# A nanobody against a cyanobacterial DUF2294 protein

A tryptophan on one of the target's helices is the landmark of this site. Around it lie leucines, a proline and a short loop, with charged residues along the edges. The target is a DUF2294 family protein from Cyanobacteriota, possibly just one domain of it, and the binder is a 115-residue nanobody.

Target sequence: MTLSNPDLFNLERQIARTIQDFYDRLLGVSQSQVSCHLSNQILTIVIENSISIPEKLTLTSRESNAVLRWRSQLETAIQSQIRSAIEAKLKVPVLDVLIDTNLQAQRTGLILILESIPTALTNPT

Starting nanobody: QVQLQESGGGLVQAGGSLRLSCAASGSSVSKYLSTWYRQAPGKQREWVATMSPAGITAYASSVEGRFTLSRDNAKNTVYLQMNSLKPEDTAVYYCNLRRGSDDYWGQGTQVTVSS

This is the structural model for those sequences.
Amino acid sequence: MTLSNPDLFNLERQIARTIQDFYDRLLGVSQSQVSCHLSNQILTIVIENSISIPEKLTLTSRESNAVLRWRSQLETAIQSQIRSAIEAKLKVPVLDVLIDTNLQAQRTGLILILESIPTALTNPT
Amino acid sequence: QVQLQESGGGLVQAGGSLRLSCAASGSSVSKYLSTWYRQAPGKQREWVATMSPAGITAYASSVEGRFTLSRDNAKNTVYLQMNSLKPEDTAVYYCNLRRGSDDYWGQGTQVTVSS
């Protein structure tokens, strides 16, 4: 069991704010809620309320395919930026960024696979 | 506090073109999700086109290939270029800038396409 300590908790909150700011800028939202959990080499991120108003308005129409394509293009375009931001924060290379969005639930999930355990987690103090 | 001024609407014959403008003051348009909606009499407002702050665009199927969304950051203005206009494009067009709880609307500009 990995228990949060003050340093891990603060790091997770810094990551969550970084991701929130990134999504706010890309999607024009600011009411997203981001939670994240870092355990060993796996960073799990959940973003609630992660979709834009145009996406909400078109969810049940024939225009939803256009919105899904737009969302996929956005997520593909941002993977390298997300990777770079997390690498800067954790000081460890990111091997993979996996992103998926459930538009109906207005929720986005990210799983980042790290090359090694971040040194912030390995410090004994 | 952002204020939007829409312009470029008017009367045009089918097959013609118009360019709508949405000039913003009080903040940079590039910070916002930029969306055009339209509303014909007796109908609900419908989505036309959206551009992300990063500049990635999407269009409703009824306008794709005919309308182009763009912006000029130096003029702080978002544009909707409308080509090959059809009578069914007749509507009031609204510009919307949104960032989280910030939600700004223009007053709308009328586009009328005659046969």

Numbering runs sequentially along each chain and follows no antibody scheme. All structures are predicted, and every effect comes from comparing modelled interfaces, with nothing measured.

At the start, the nanobody's CDR2 lies against target Trp70, with Leu33 of CDR1 alongside. Framework residues Tyr37, Trp47 and Ser61 cover the target's stretch from Pro54 to Glu63, and CDR3 reaches the loop at target Gly28. Each round makes one replacement in the working design, meaning the best so far.

## 1. Ile56Leu

Ile56Leu, in CDR2, ranks lower than the starting design. The isoleucine lies against target Trp70, Gln73 and Leu74, and its backbone hydrogen-bonds to Trp70. Leucine is just as large and nonpolar but branches one carbon farther out. Shape may therefore matter here, though the variant has no reliable pose in which to check. Ile56 stays.

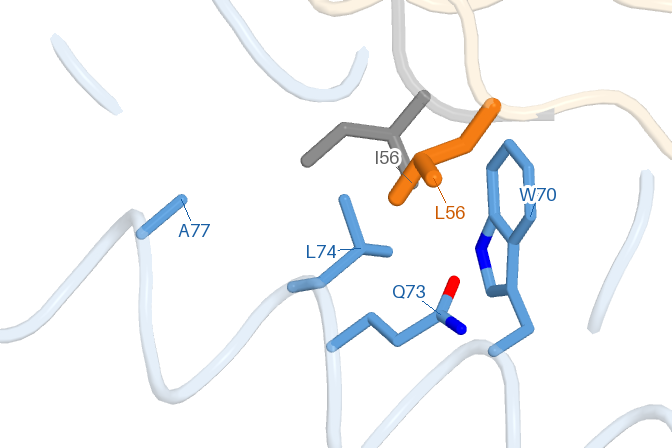
Ile56Leu beside target Trp70, Gln73, Leu74 and Ala77, with the old side chain in gray, the new one in orange and target residues in blue. Each close-up shows one of several predicted models, with close polar atoms joined by dashes; the text goes by what most predictions agree on, which may be fewer bonds.

## 2. Thr50Lys

With Thr50Lys, in CDR2, computed binding goes down. The threonine rests on target Pro54 and Trp70, whose rings offer a largely nonpolar surface. The lysine variant cannot be placed with confidence, but a long, charged side chain would plausibly be hard to fit and hydrate there. The threonine is kept.

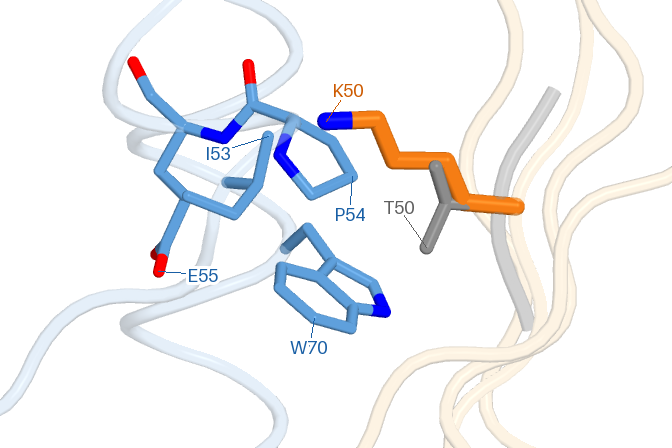
Thr50Lys laid onto the earlier design's pose, with target Ile53, Pro54, Glu55 and Trp70.

## 3. Tyr59Pro

The CDR2 replacement Tyr59Pro is predicted to be deleterious. The tyrosine only grazes target Glu63 and Ala66, so there is little direct contact to lose, yet the modelled complex becomes uncertain. Proline removes a backbone NH and restricts the chain, and I suspect it disturbs the strand leaving CDR2. The working design is unchanged.

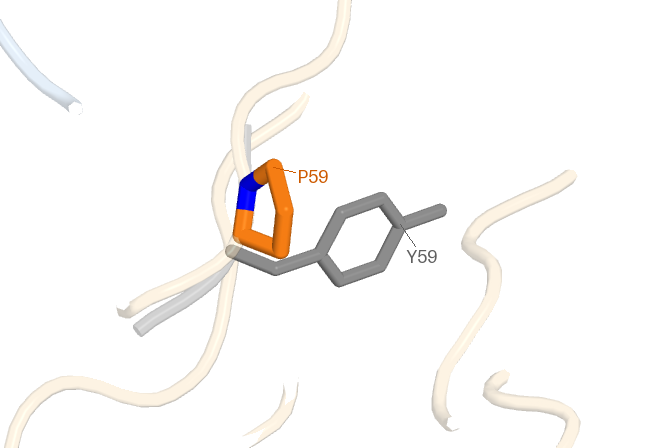
Close-up of Tyr59Pro, with no target residue near enough to be drawn.

## 4. Thr57Trp

Thr57Trp, also in CDR2, ranks lower. The threonine makes only glancing contact with target Trp70 and Gln73, and the variant yields no trustworthy pose, so the contacts give no explanation. Threonine's branched side chain generally favors extended backbone, which could help to position its neighbor Ile56. Thr57 remains.

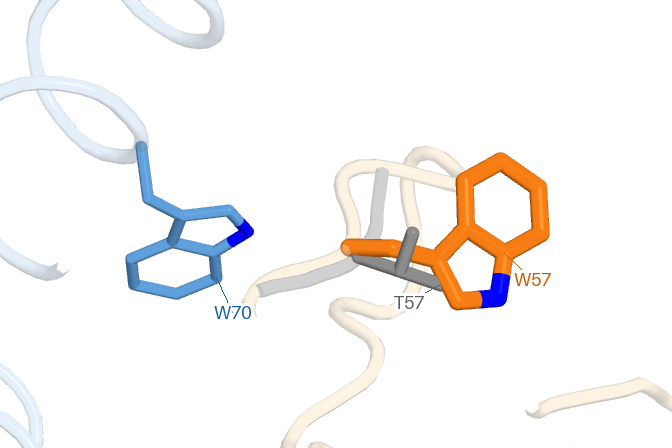
Thr57Trp laid onto the earlier design's pose, next to target Trp70.

## 5. Ser52Ala

Computed binding goes up with Ser52Ala in CDR2. The nanobody's serine sits against target Trp70; alanine keeps that contact and also meets target Leu74. The chemical change is simply the removal of a hydroxyl. Burying a hydroxyl without a partner costs hydration energy, so a methyl group probably suits this nonpolar spot better. Ala52 enters the working design.

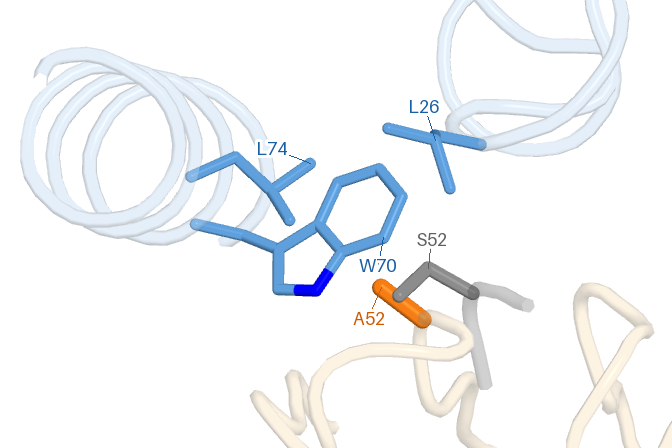
Ser52Ala among target Leu26, Trp70 and Leu74.

## 6. Thr50Trp

Thr50Trp is predicted to be deleterious. The indole keeps the threonine's contacts with target Pro54 and Trp70 and spreads onto Glu55, Thr58 and Val67. Meanwhile, framework Tyr37 loses its contact with target Leu57. My reading is that the ring is too large for the space and shifts the surrounding interface, so touching more residues does not make a better fit. Thr50 stays.

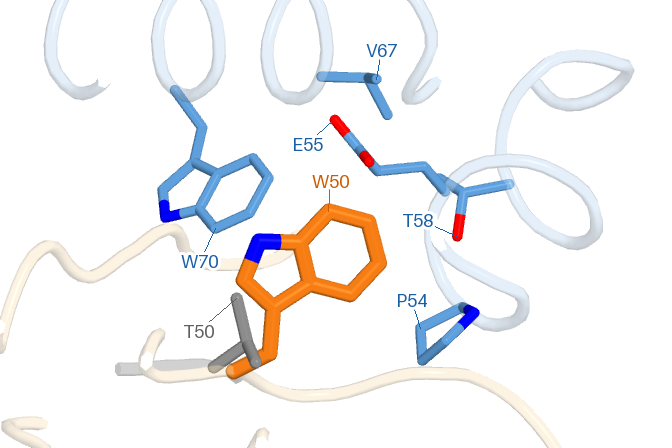
Thr50Trp with target Pro54, Glu55, Thr58, Val67 and Trp70.

## 7. Arg98Trp

In CDR3, Arg98Trp is predicted to be neutral. The arginine hydrogen-bonds to the backbone of target Gly28 and leans on target Ile53. Tryptophan gives up the hydrogen bond and lies across target Gly28, Val29, Ser52 and Ile53.

Elsewhere, nanobody Pro53 gains contact with target Leu27, and nanobody Ala54 settles on target Leu26 with a hydrogen bond between their backbones. Nanobody Arg99 leaves target Arg25. The gains and losses appear to cancel, and Arg98 is retained.

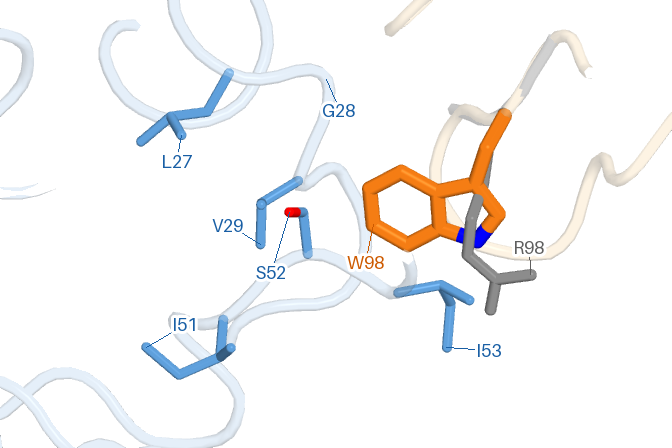
Arg98Trp with the old binder laid onto the new pose, near target Gly28, Val29, Ser52 and Ile53.

## 8. Ala58Gly

Ala58Gly, in CDR2, ranks higher. The alanine's methyl group presses on target Trp70, whereas glycine hardly reaches it. New contacts form around the site: nanobody Thr35 with target Pro54, Ile56 with target Ala77, and Ala60 with target Glu63. The methyl may have been a spacer whose removal lets the strand settle against the helix, and glycine's backbone freedom could also help. Gly58 is carried forward.

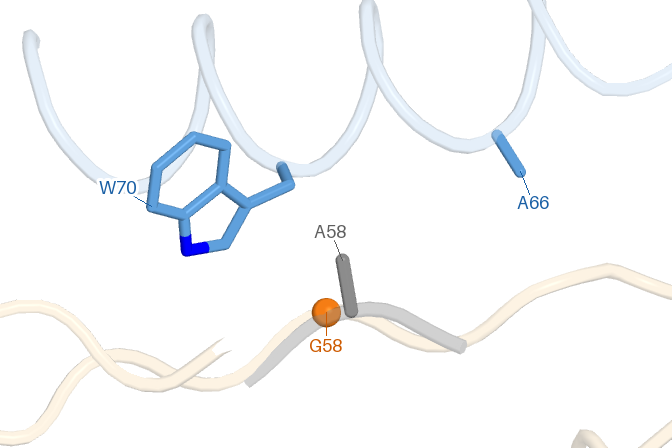
Ala58Gly beside target Ala66 and Trp70.

## 9. Gly58Pro

With Gly58Pro, computed binding goes down sharply. Glycine only brushes target Trp70, and with proline there is no dependable model of the complex. Proline adds bulk where even a methyl seemed unwelcome, and it stiffens the backbone; either could be responsible. The working design keeps Gly58.

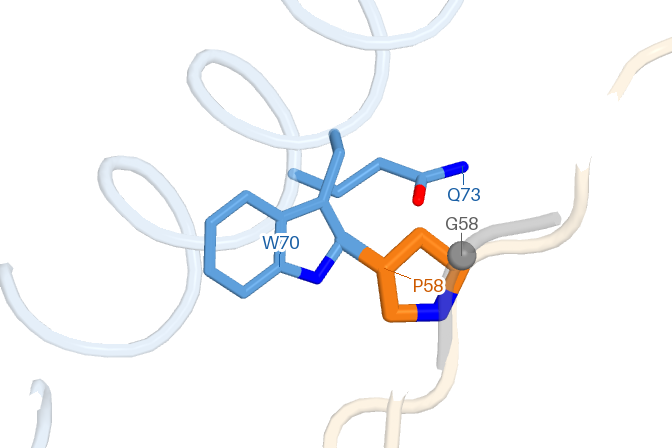
Gly58Pro with target Trp70 and Gln73.

## 10. Gly100Arg

The CDR3 replacement Gly100Arg is predicted to be beneficial. The glycine hovers near target Asp24, Gly28, Val29 and Ser30 with little contact. Arginine forms a salt bridge with Asp24 and lies against Ser30. Its long, positively charged side chain is well matched to an acidic residue at the rim, which likely explains the gain.

The rest of the interface adjusts. Nanobody Leu33 trades target Trp70 for target Ser52, while nanobody Ala52 and Pro53 pick up target Leu27 and Arg25, respectively. Nanobody Thr35 and Tyr37 lose their contacts with target Pro54 and Leu57. Arg100 joins the working design.

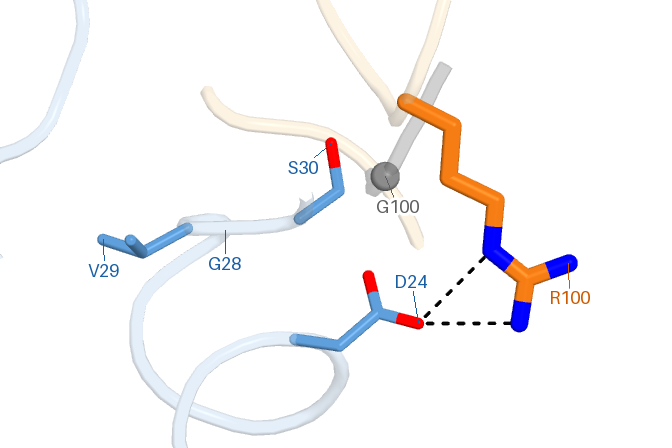
Gly100Arg with target Asp24, Gly28, Val29 and Ser30.

## 11. Gly58Trp

Gly58Trp ranks far lower. It puts the largest side chain where glycine just skims target Trp70, and no convincing pose emerges. Alanine, proline and tryptophan have now each fared worse than glycine, which suggests that there is very little room between this strand and the target's indole. Gly58 stays.

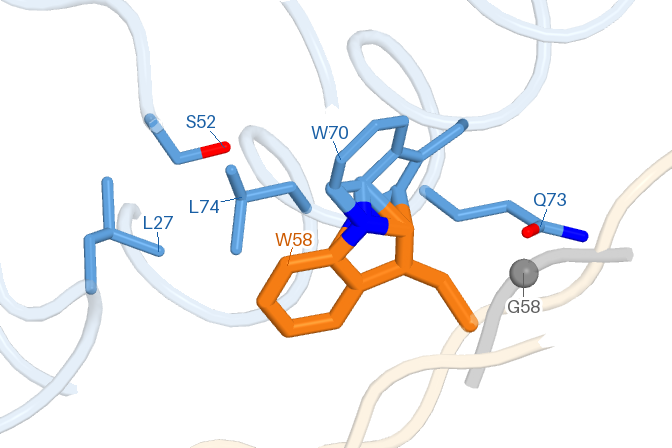
Gly58Trp amid target Leu27, Ser52, Trp70, Gln73 and Leu74.

## 12. Ala54Ile

Ala54Ile, in CDR2, makes computed binding go up. The alanine touches target Leu26 and shares a backbone hydrogen bond with it. Isoleucine loses that bond but spans Leu26 and Leu74, which lie on different target helices. Covering both leucines with a larger nonpolar side chain probably outweighs the loss.

Nanobody Leu33 also moves from target Gly28 and Ser52 to target Leu27 and Trp70. Nanobody Thr35 regains target Pro54, while Ala52 lets go of target Leu27. Ile54 is adopted.

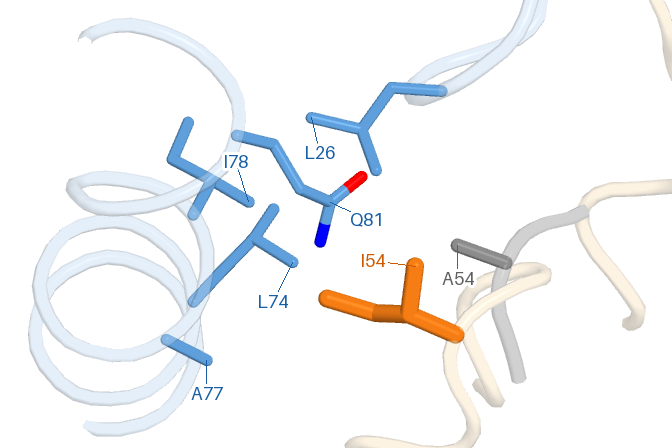
Ala54Ile with target Leu26, Leu74, Ala77, Ile78 and Gln81.

## 13. Ile56Leu

Ile56Leu, made this time in the current working design, ranks lower. Both side chains touch target Gln73 and Leu74, and the backbone hydrogen bond to Trp70 survives. Leucine, however, leans on Trp70 and no longer reaches Ala77. Farther off, nanobody Arg100 loses a backbone hydrogen bond with target Asp24. Since leucine falls short in two backgrounds, isoleucine's branching seems the better match for this helix, and Ile56 is kept.

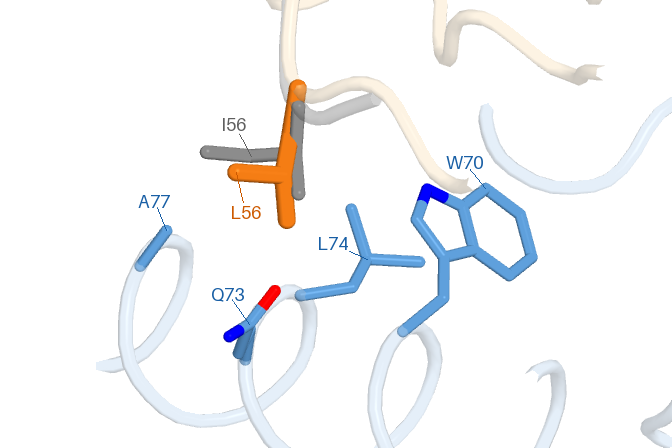
Ile56Leu against target Trp70, Gln73, Leu74 and Ala77.

## 14. Thr57His

Computed binding goes down with Thr57His. Histidine, like threonine, scarcely touches target Trp70 and Gln73, so the contacts do not account for the drop. Both ring-bearing replacements here have ranked lower, consistent with threonine supporting the local backbone, though that remains a guess. Thr57 stays.

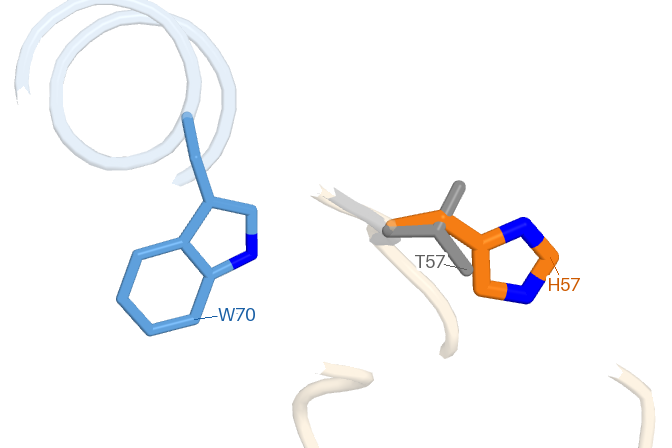
Thr57His next to target Trp70.

## 15. Ala52Gly

Ala52Gly is predicted to be strongly deleterious. By now the alanine makes only light contact with target Leu26, Trp70 and Leu74, and glycine retains just a trace of the Leu26 contact. The backbone bond from nanobody Arg100 to target Asp24 also disappears.

The penalty is large for such light contacts. Removing the methyl may leave a cavity and loosen CDR2. With serine also ranking below alanine, the position appears to favor a small nonpolar side chain, and Ala52 is retained.

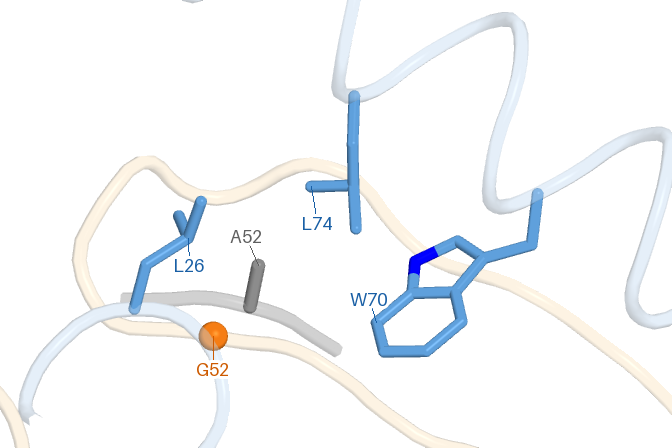
Ala52Gly with target Leu26, Trp70 and Leu74.

## 16. Thr50Asp

Thr50Asp ranks much lower. The threonine's contacts are still with target Pro54 and Trp70, while the variant's placement is too uncertain to interpret. Aspartate is close to threonine in size, so charge is the likelier problem: a carboxylate against those rings would shed water with little in return. The working design keeps Thr50.

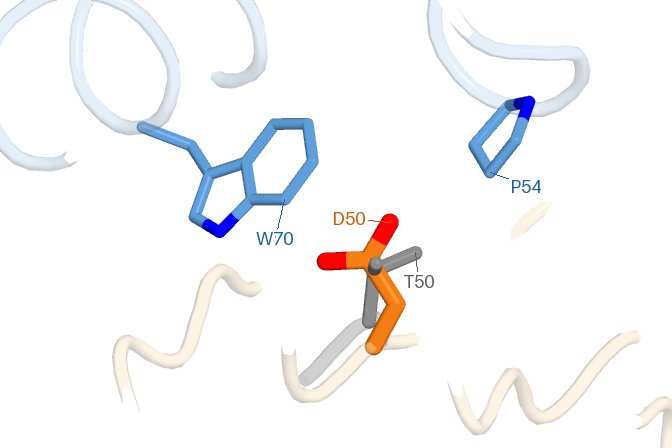
Thr50Asp laid onto the earlier design's pose, with target Pro54 and Trp70.

## 17. Thr50Val

Thr50Val leaves computed binding about level. Valine has nearly the shape of threonine and rests on the same target residues, Pro54 and Trp70. Some nearby contacts lapse without an evident net cost: nanobody Leu33 with target Pro54, Trp47 with target Thr58, and Ala60 with target Glu63. The hydroxyl thus seems dispensable, and the results at this position point to a compact, uncharged side chain. With no gain, Thr50 stays.

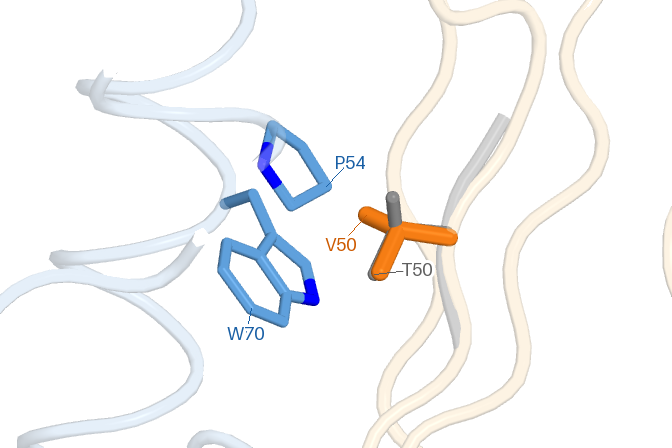
Thr50Val beside target Pro54 and Trp70.

## 18. Tyr59Trp

Tyr59Trp is predicted to be neutral. Either aromatic ring makes only marginal contact with target Ala66, which fits the idea that proline's earlier penalty arose in the backbone. Nanobody Arg100 loses its backbone hydrogen bond to target Asp24 here too, so that loss alone is a poor explanation for rounds 13 and 15. Tyr59 is kept.

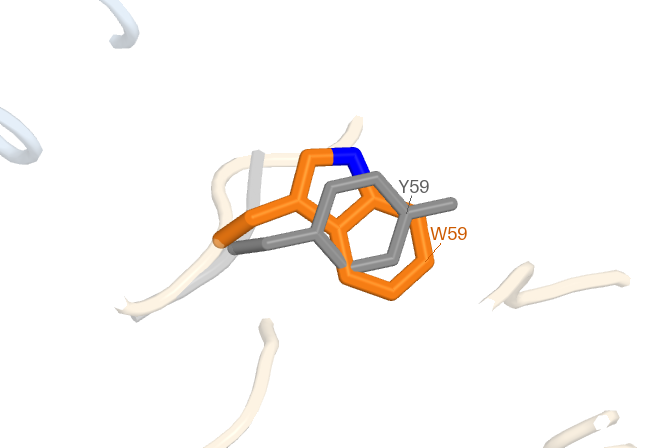
Close-up of Tyr59Trp, with no target residue within drawing range.

## The final design

The best design is the one from round 12, carrying Ser52Ala, Ala54Ile, Ala58Gly and Gly100Arg. It ranks far higher than the start, and its interface is predicted with confidence.

Final nanobody: QVQLQESGGGLVQAGGSLRLSCAASGSSVSKYLSTWYRQAPGKQREWVATMAPIGITGYASSVEGRFTLSRDNAKNTVYLQMNSLKPEDTAVYYCNLRRRSDDYWGQGTQVTVSS

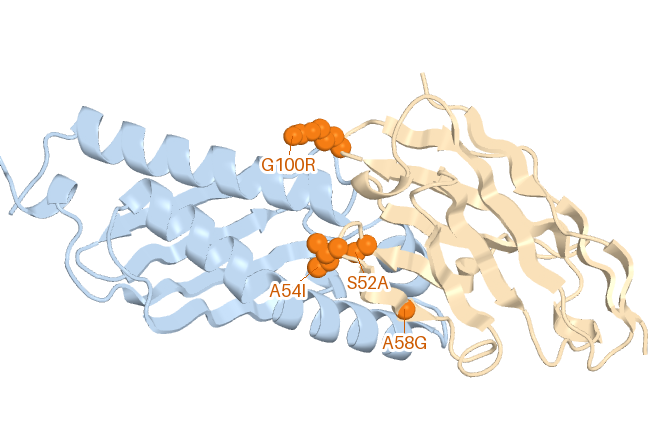
The whole final complex, with the target in pale blue, the nanobody in pale orange and side chains that differ from the start as orange spheres.

## What this target wants from a binder

The predictions favor a close, mostly nonpolar fit around target Trp70, supplied largely by CDR2. Nanobody position 50 does best with a compact, uncharged residue, threonine or valine, against target Pro54 and Trp70. Position 52 favors alanine, and position 58 glycine. Isoleucine suits position 54, spanning target Leu26 and Leu74, and position 56, along target Gln73, Leu74 and Ala77.

At the rim, the predictions favor arginine at nanobody position 100. In the final model its salt bridge is with target Asp21 and its backbone bonds to Asp24, so the acidic patch probably matters more than one particular pairing. Both it and nanobody Arg99 lie close to the like charge of target Arg25. Position 98 accepts arginine or tryptophan, and position 59 tyrosine or tryptophan.

Nanobody Leu33, Thr35, Tyr37 and Trp47 supply further packing, Ser61 and Ser62 hydrogen-bond to target Glu63, and Glu64 pairs with target Arg69. None of these was varied, so their preferences are untested.

The changes predicted to weaken binding are charge or bulk at nanobody position 50, serine or glycine at 52, leucine at 56, histidine or tryptophan at 57, any of the side chains tried at 58, and proline at 59.